# Changing a nanobody against a radical SAM protein

The target was a radical SAM protein from Microbacterium, possibly just one domain of it. The binding site combined a largely hydrophobic helical surface with a neighboring loop and strand, whose backbone offered hydrogen bonds.

Target sequence: LTVDEIVRIARVAAADGITTFRLTGGEPLLRADIVEVVRRLAGVTGADGRPVQVAMTTNGIRLPQLLPALVEAGLDRLNISIDTL

Starting nanobody: QVQLQESGGGLVQAGGSLRLSCAASGSISSLNYLGWYRQAPGKQRELVAVIYLGSIRYADSVKGRFTISRDNAKNTVYLQMDSLRPEDTAVYYCNAFDLIRDGTIYWGQGTQVTVSS

Predicted structure:
Amino acid sequence: LTVDEIVRIARVAAADGITTFRLTGGEPLLRADIVEVVRRLAGVTGADGRPVQVAMTTNGIRLPQLLPALVEAGLDRLNISIDTL
Amino acid sequence: QVQLQESGGGLVQAGGSLRLSCAASGSISSLNYLGWYRQAPGKQRELVAVIYLGSIRYADSVKGRFTISRDNAKNTVYLQMDSLRPEDTAVYYCNAFDLIRDGTIYWGQGTQVTVSS
């Protein structure tokens, strides 16, 4: 999915009462546009007029480089998946 | 849950200095991300400085002028701001979290820094 498609889906879901979006599935930090995805999602307003929460589950491998930019973009919660080697 | 409170902001002349403090309600020794961000009117929030996984990073715009530090005994994160410029005018927010155990990003309410020319 493109960033525009993700945001379009998120706006519809937020209007229906979804308050939190979790980026997961494959490894989200492999997306070249992941910081922009977070930034755009953080700008989505929920049905209550407040910004939605943006969460991410990641294997952590690319976090050392990316986390400060993700926090800047509006990431609210992070979970590191401790999968097997 | 960690509660954070910034202090030390104020009005200062260009070229001056301020020291911001971010007091935590609990121990910061287990928190492995400690940061300062700022937001000027009409702009998006931007990174200023972070202590993260044993390293310190600064935004290019503040390198050489600002210093982030921590005092675990006082549960406080500091931002020393020297050689202040009018473009440093913003609300400064601290954040902190434990990216391993509790990935919730905690923010303070902010402290205003105003730098006059």

All structures and binding effects here were computed rather than measured. Numbering runs sequentially along each chain, without an antibody scheme.

In the starting model, binder Y33, Y37, Y52 and F97 covered the target's helical stretch from L63 to E72, while the binder's CDR3 loop ran along target D76 to I80. Each mutant was built from and compared with the template, meaning the best design up to that point.

## L53Y/I105F

Binder L53 grazed target P64, while I105 lay against V71, L75 and D76 and shared a backbone hydrogen bond with D76. Swapped into the template, L53Y/I105F impaired predicted binding and was dropped.

Y53 rested on P64 and F105 reached target L67 and L78, but the D76 bond disappeared. The ring may have gained contact at the expense of backbone pairing.

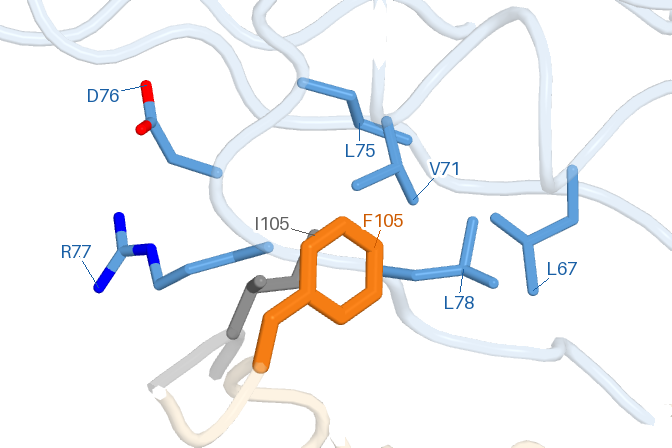
I105F beside target L67, V71 and L75 to L78, with the old side chain gray, the new one orange and target residues blue. Throughout, dashed lines are the polar contacts of just the one model drawn; the description keeps to bonds found in a majority of the models.

## V50A/I105V

Binder V50 only brushed target P68, and I105 sat against V71, L75 and D76. Relative to the template, V50A/I105V seemed to favor complex formation in the model, and it became the new template.

A50 still brushed P68, and V105 kept the D76 backbone bond while touching less. Binder L47 and R57 now rested on P68, and Y52 moved its hydrogen bond from target L63 to P64. The smaller side chains may together have let their neighbors settle closer.

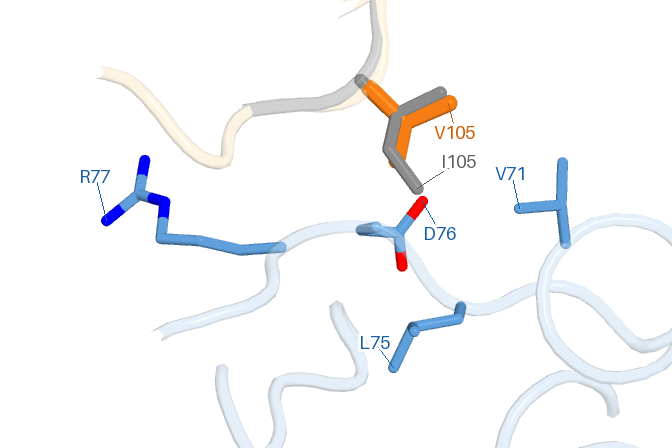
I105V beside target V71, L75, D76 and R77.

## L53Y/G103L

Binder L53 now rested on target P64, and G103 paired its backbone with L78. With L53Y/G103L in the binder, predicted affinity fell sharply, so the template stayed.

Y53 moved to target I80. L103 touched L75 through L78, but its backbone bond was gone, as was the bond from binder T104 to R77. A bulky side chain probably disturbed the pairing along the strand.

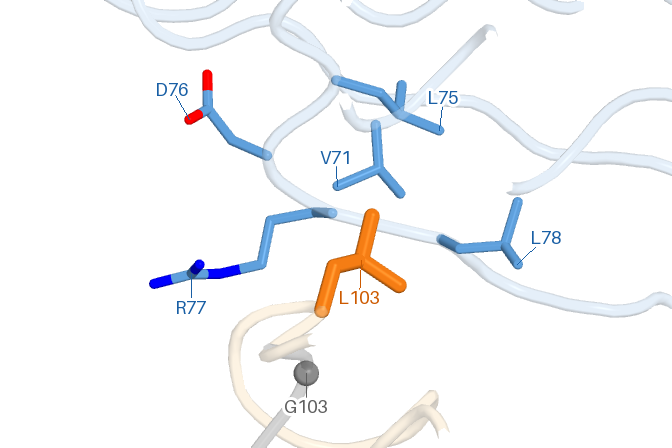
G103L near target V71 and L75 to L78, with the old binder laid onto the new pose.

## Y33F/Y52L

Binder Y33 touched target L67 and P68, while Y52 covered P64 and P68 and hydrogen-bonded to the P64 backbone. Introducing Y33F/Y52L severely impaired modelled binding, and the pair was discarded.

The nanobody shifted, leaving F33 on target P64 and L67, and L52 on G60 and P64. Binder Y37 lost V71 and E72. The tyrosines may have helped fix the binder's position along the helix.

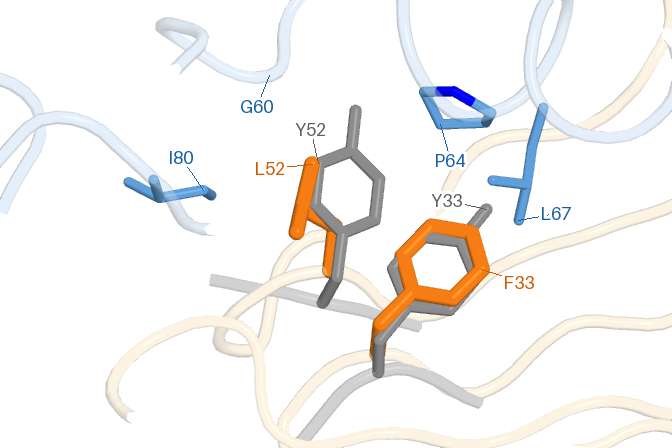
Y52L and Y33F near target G60, P64, L67 and I80, with the old binder laid onto the new pose.

## A50P/F97L

Binder A50 skimmed target P68, and F97 covered L67 and V71. Compared with the template, A50P/F97L was predicted to strongly disfavor the complex and was not kept.

P50 pressed on P68, but L97 reached only L67. Leucine may have been too small to span this patch, or proline may have strained the binder's backbone.

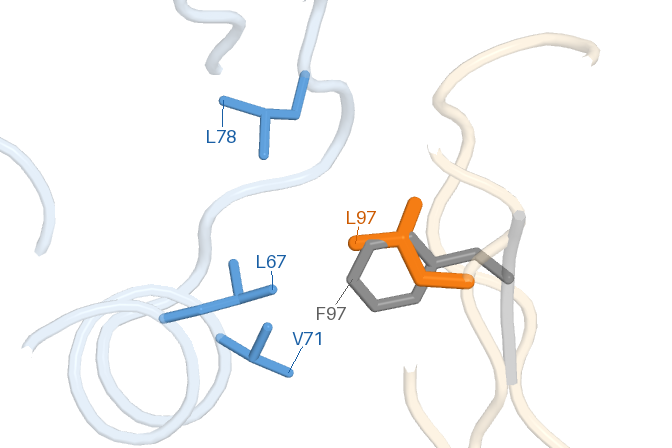
F97L beside target L67, V71 and L78.

## N95S/L99M

Binder N95 scarcely reached target V71, and L99 leaned on L67. When N95S/L99M went into the binder, computed affinity rose, and this mutant became the template.

S95 remained at the fringe of V71, while M99 bridged target L67 and I80. Binder F97 gained L78, and D102 gained a backbone hydrogen bond to R77. Flexible methionine plausibly suited the hydrophobic surface between helix and strand, though neither change was tested alone.

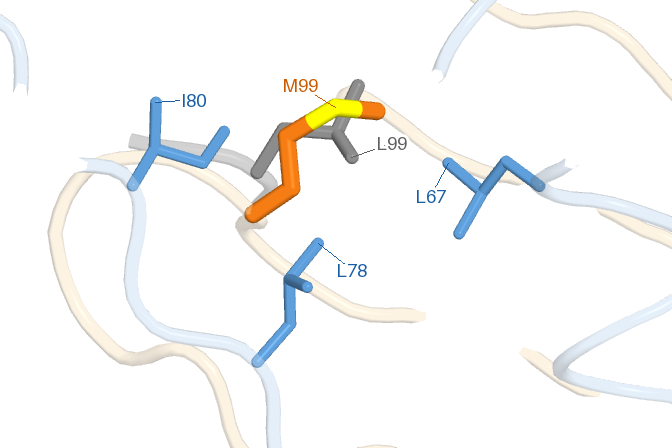
L99M beside target L67, L78 and I80.

## R57P/D102N

Binder R57 hydrogen-bonded to the backbone of target P64 and Q65, and D102 had its bond to R77. Placed in the template, R57P/D102N weakened predicted binding and was set aside.

P57 merely grazed target P68, N102 made no lasting contact, and binder M99 lost I80. Those losses probably outweighed a new bond from binder R45 to target E72.

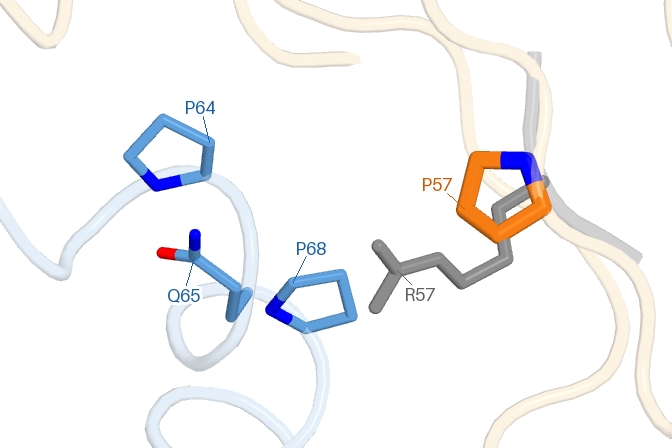
R57P beside target P64, Q65 and P68.

## Y52F/G103A

Binder Y52 bonded to target P64 and also covered L67 and P68, while G103 paired with L78. In the model, Y52F/G103A appeared to disfavor complex formation heavily, leaving the template in place.

A103 kept the backbone bond. F52 touched target L63, P64 and L67 but had no hydroxyl to donate, and binder F97 lost L67 and V71. Either the missing hydroxyl or the added methyl could have unsettled the packing.

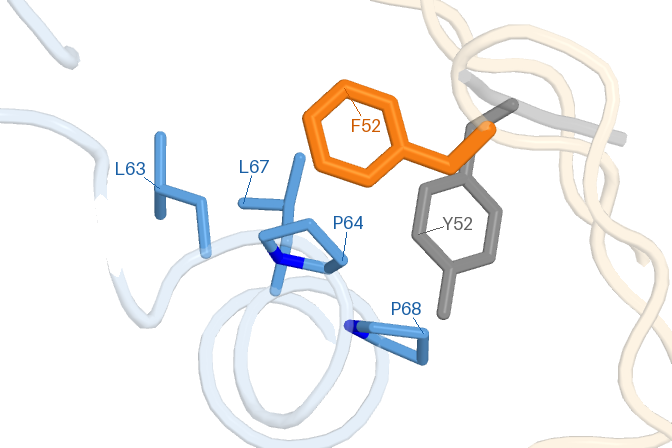
Y52F beside target L63, P64, L67 and P68.

## S95R/V105M

Binder S95 lay at the edge of target V71, and V105 paired with D76. With S95R/V105M, expected affinity plunged, and neither change was retained.

The mutant could not be placed reliably on the target, so no contacts explain the result. Crowding by the longer side chains is one possibility.

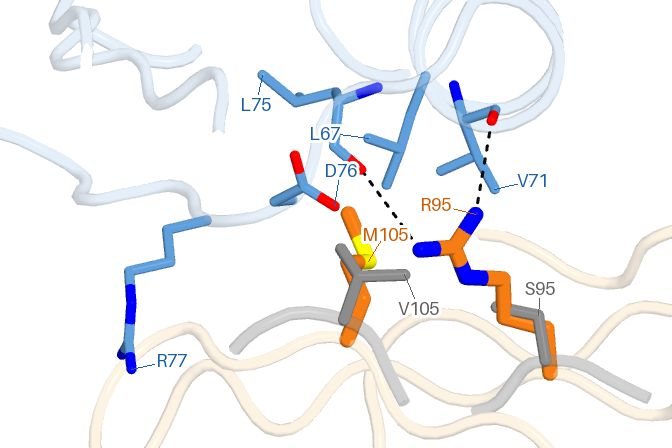
V105M and S95R with target L67, V71, L75, D76 and R77.

## L53M/R57E

Binder L53 touched target P64, and R57 bonded to the P64 and Q65 backbone. Swapped in, L53M/R57E did not appreciably alter predicted binding, so the template stood.

M53 spread over target L63 and P64, E57 only brushed P68, and binder R45 gained a bond to E72. Either the R57 bonds were dispensable or the new contacts offset their loss.

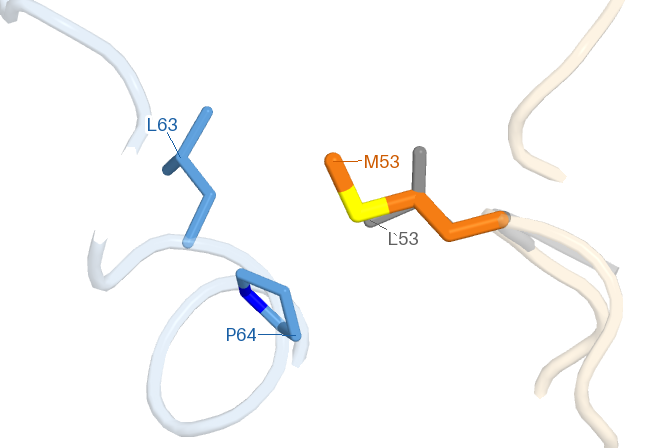
L53M beside target L63 and P64.

## L53W/T104W

Binder L53 sat on target P64, and T104 hydrogen-bonded to R77. Relative to the template, L53W/T104W seemed to strongly disfavor the modelled complex and was rejected.

W53 moved to target I80, and W104 lay against target Q53 and R77 without the hydrogen bond. The large rings apparently made poor substitutes for the original contacts.

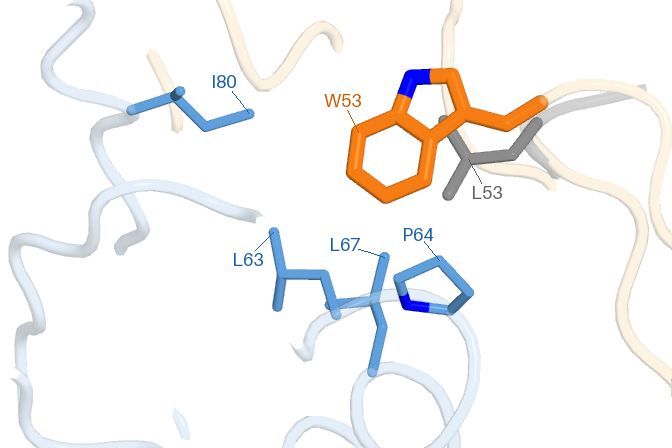
L53W beside target L63, P64, L67 and I80.

## R57S/F97V

Binder R57 held the backbone of target P64 and Q65, while F97 spanned L67, V71 and L78. Putting R57S/F97V into the binder lowered predicted affinity, and the template was kept.

S57 and V97 made only glancing contact, with P68 and V71 respectively, and binder Y52 lost its P64 bond. Valine was probably too short to fill the ring's place.

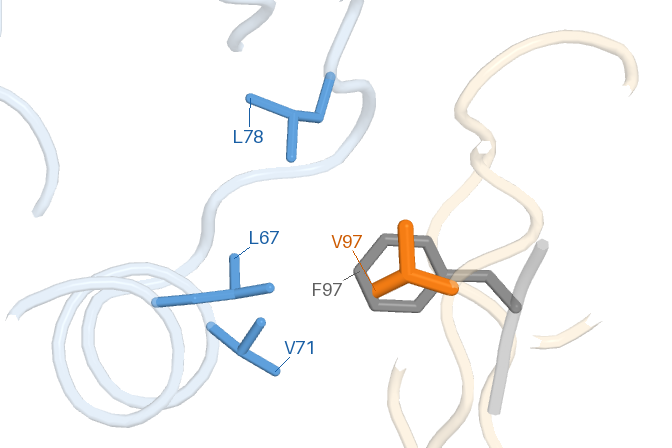
F97V beside target L67, V71 and L78.

## M99I/T104I

Binder M99 bridged target L67 and I80, and T104 bonded to R77. Added to the template, M99I/T104I left computed binding about the same and was not adopted.

I99 kept only L67, and I104 rested against R77, while binder R45 gained a bond to E72. Packing along the arginine may have partly replaced the threonine's hydrogen bond.

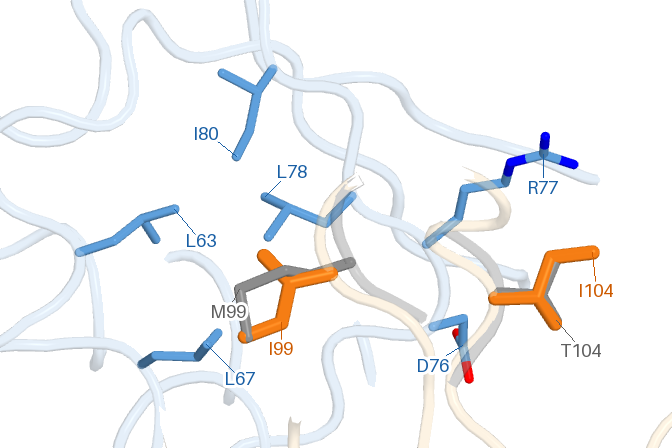
M99I and T104I beside target L63, L67, D76, R77, L78 and I80.

## R57E/S95L

Binder R57 bonded to target P64 and Q65, and S95 just reached V71. Against the template, R57E/S95L was predicted to make the complex far less favorable, and it was dropped.

E57 bonded to Q65 and L95 met target L67 in a shifted pose, with binder Y33 and Y37 sliding toward P64. Since R57E had been tolerated alongside L53M, the leucine was the likelier cause.

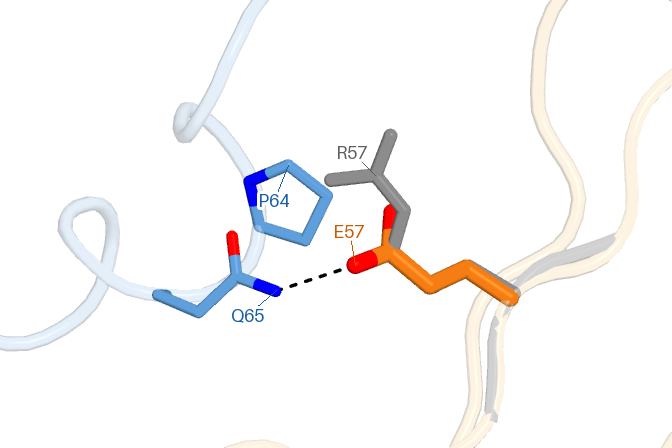
R57E near target P64 and Q65, with the old binder laid onto the new pose.

## Y33W/S95D

Binder Y33 covered target L67, P68 and V71, and S95 grazed V71. Once Y33W/S95D was in the binder, predicted affinity dropped steeply, so the template remained.

No dependable pose emerged. Tryptophan may have been too large, or aspartate's charge may have been costly beside a hydrophobic surface.

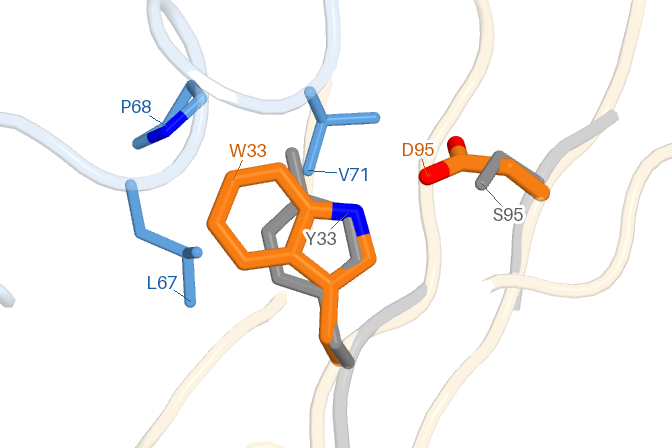
Y33W and S95D near target L67, P68 and V71, with the mutant laid onto the template's pose.

## Y33I/Y52F

Binder Y33 and Y52 both lay on target L67 and P68, and Y52 bonded to P64. Swapping in Y33I/Y52F greatly impaired predicted binding, and the mutant was discarded.

I33 had no stable target contact, and F52 touched P64 and L67 without the hydrogen bond. Every mutant lacking Y52 had fared badly, suggesting that its hydroxyl mattered, although each carried a second change.

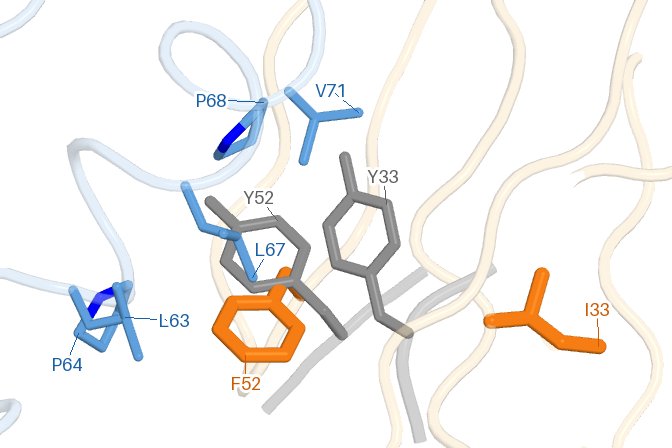
Y52F and Y33I beside target L63, P64, L67, P68 and V71.

## R57G/S95R

Binder R57 reached the backbone of target P64 and Q65, and S95 skimmed V71. By computation, R57G/S95R seemed to disfavor complex formation severely, and the template was unchanged.

The pose was too uncertain to interpret. Both mutants with R95 behaved this way, which suggests that a long, charged side chain did not fit there.

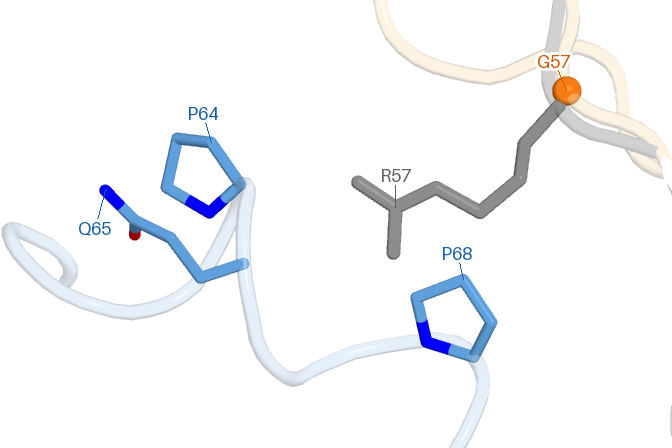
R57G near target P64, Q65 and P68, with the mutant laid onto the template's pose.

## Y33F/D102G

Binder Y33 rested on target L67, P68 and V71, and D102 made a backbone bond to R77. With Y33F/D102G in place, modelled affinity fell, and the pair was left out.

F33 kept the same contacts, but G102 only brushed target L78 and N79, and binder M99 traded I80 for L63. A loosened CDR3 is a plausible cause, though the lost hydroxyl may have contributed.

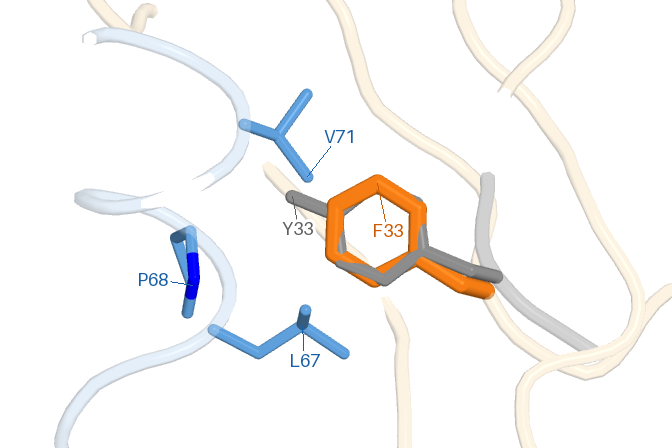
Y33F beside target L67, P68 and V71.

## S95T/D102E

Binder S95 bordered target V71, and D102 bonded to R77. Introduced into the template, S95T/D102E sharply impaired predicted binding and was not carried forward.

E102 formed salt bridges with target R22 and R77, and T95 grazed L67. However, the pose shifted, and binder Y33 lost P68 and V71. The new charge pairs apparently could not repay the disrupted fit on the helix.

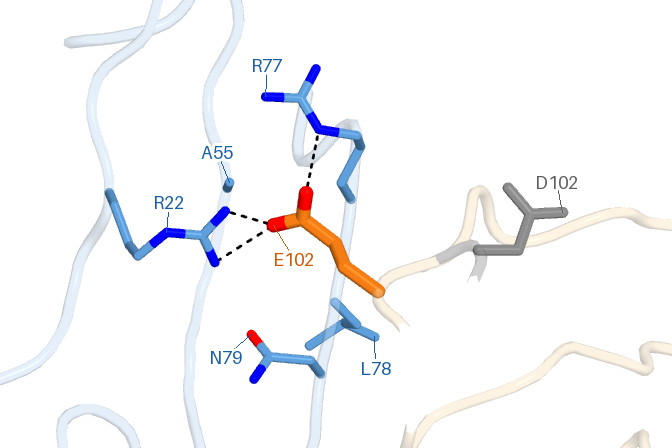
D102E near target R22, A55, R77, L78 and N79, with the old binder laid onto the new pose.

## V50A/N95S/L99M/I105V

The best design combined V50A/I105V with N95S/L99M. It was predicted to bind far better than the starting nanobody, and its interface was modelled with confidence.

Final sequence: QVQLQESGGGLVQAGGSLRLSCAASGSISSLNYLGWYRQAPGKQRELVAAIYLGSIRYADSVKGRFTISRDNAKNTVYLQMDSLRPEDTAVYYCSAFDMIRDGTVYWGQGTQVTVSS

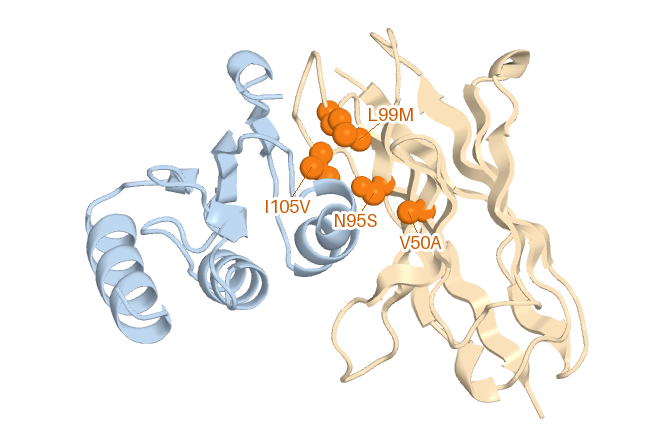
The final complex, with the target pale blue, the binder pale orange and the changed side chains as orange spheres.

## What this target wants from a binder

On the helix, the predictions favored aromatic cover: binder Y33 over target L67, P68 and V71, Y52 with its hydrogen bond to P64, and F97 reaching from L67 and V71 to L78. Framework residues Y37, L47 and W107 completed that face.

Along the loop and strand, they favored backbone pairing, with binder G103 opposite target L78 and a compact V105 opposite D76. Binder D102 was best retained beside target R77, and position 99 suited a hydrophobic side chain such as methionine. Small residues served well at binder positions 50 and 95, while 53, 57, 99 and 104 tolerated certain paired changes.

The predictions argued against large aromatics at binder positions 53, 104 and 105, against replacing Y33, Y52, F97 or G103, and against arginine, leucine, aspartate or even threonine at 95. Because changes came in pairs, these assignments remain inferences. Overall, extra contacts did not help predicted binding when they cost the backbone pairing or moved the binder along the helix.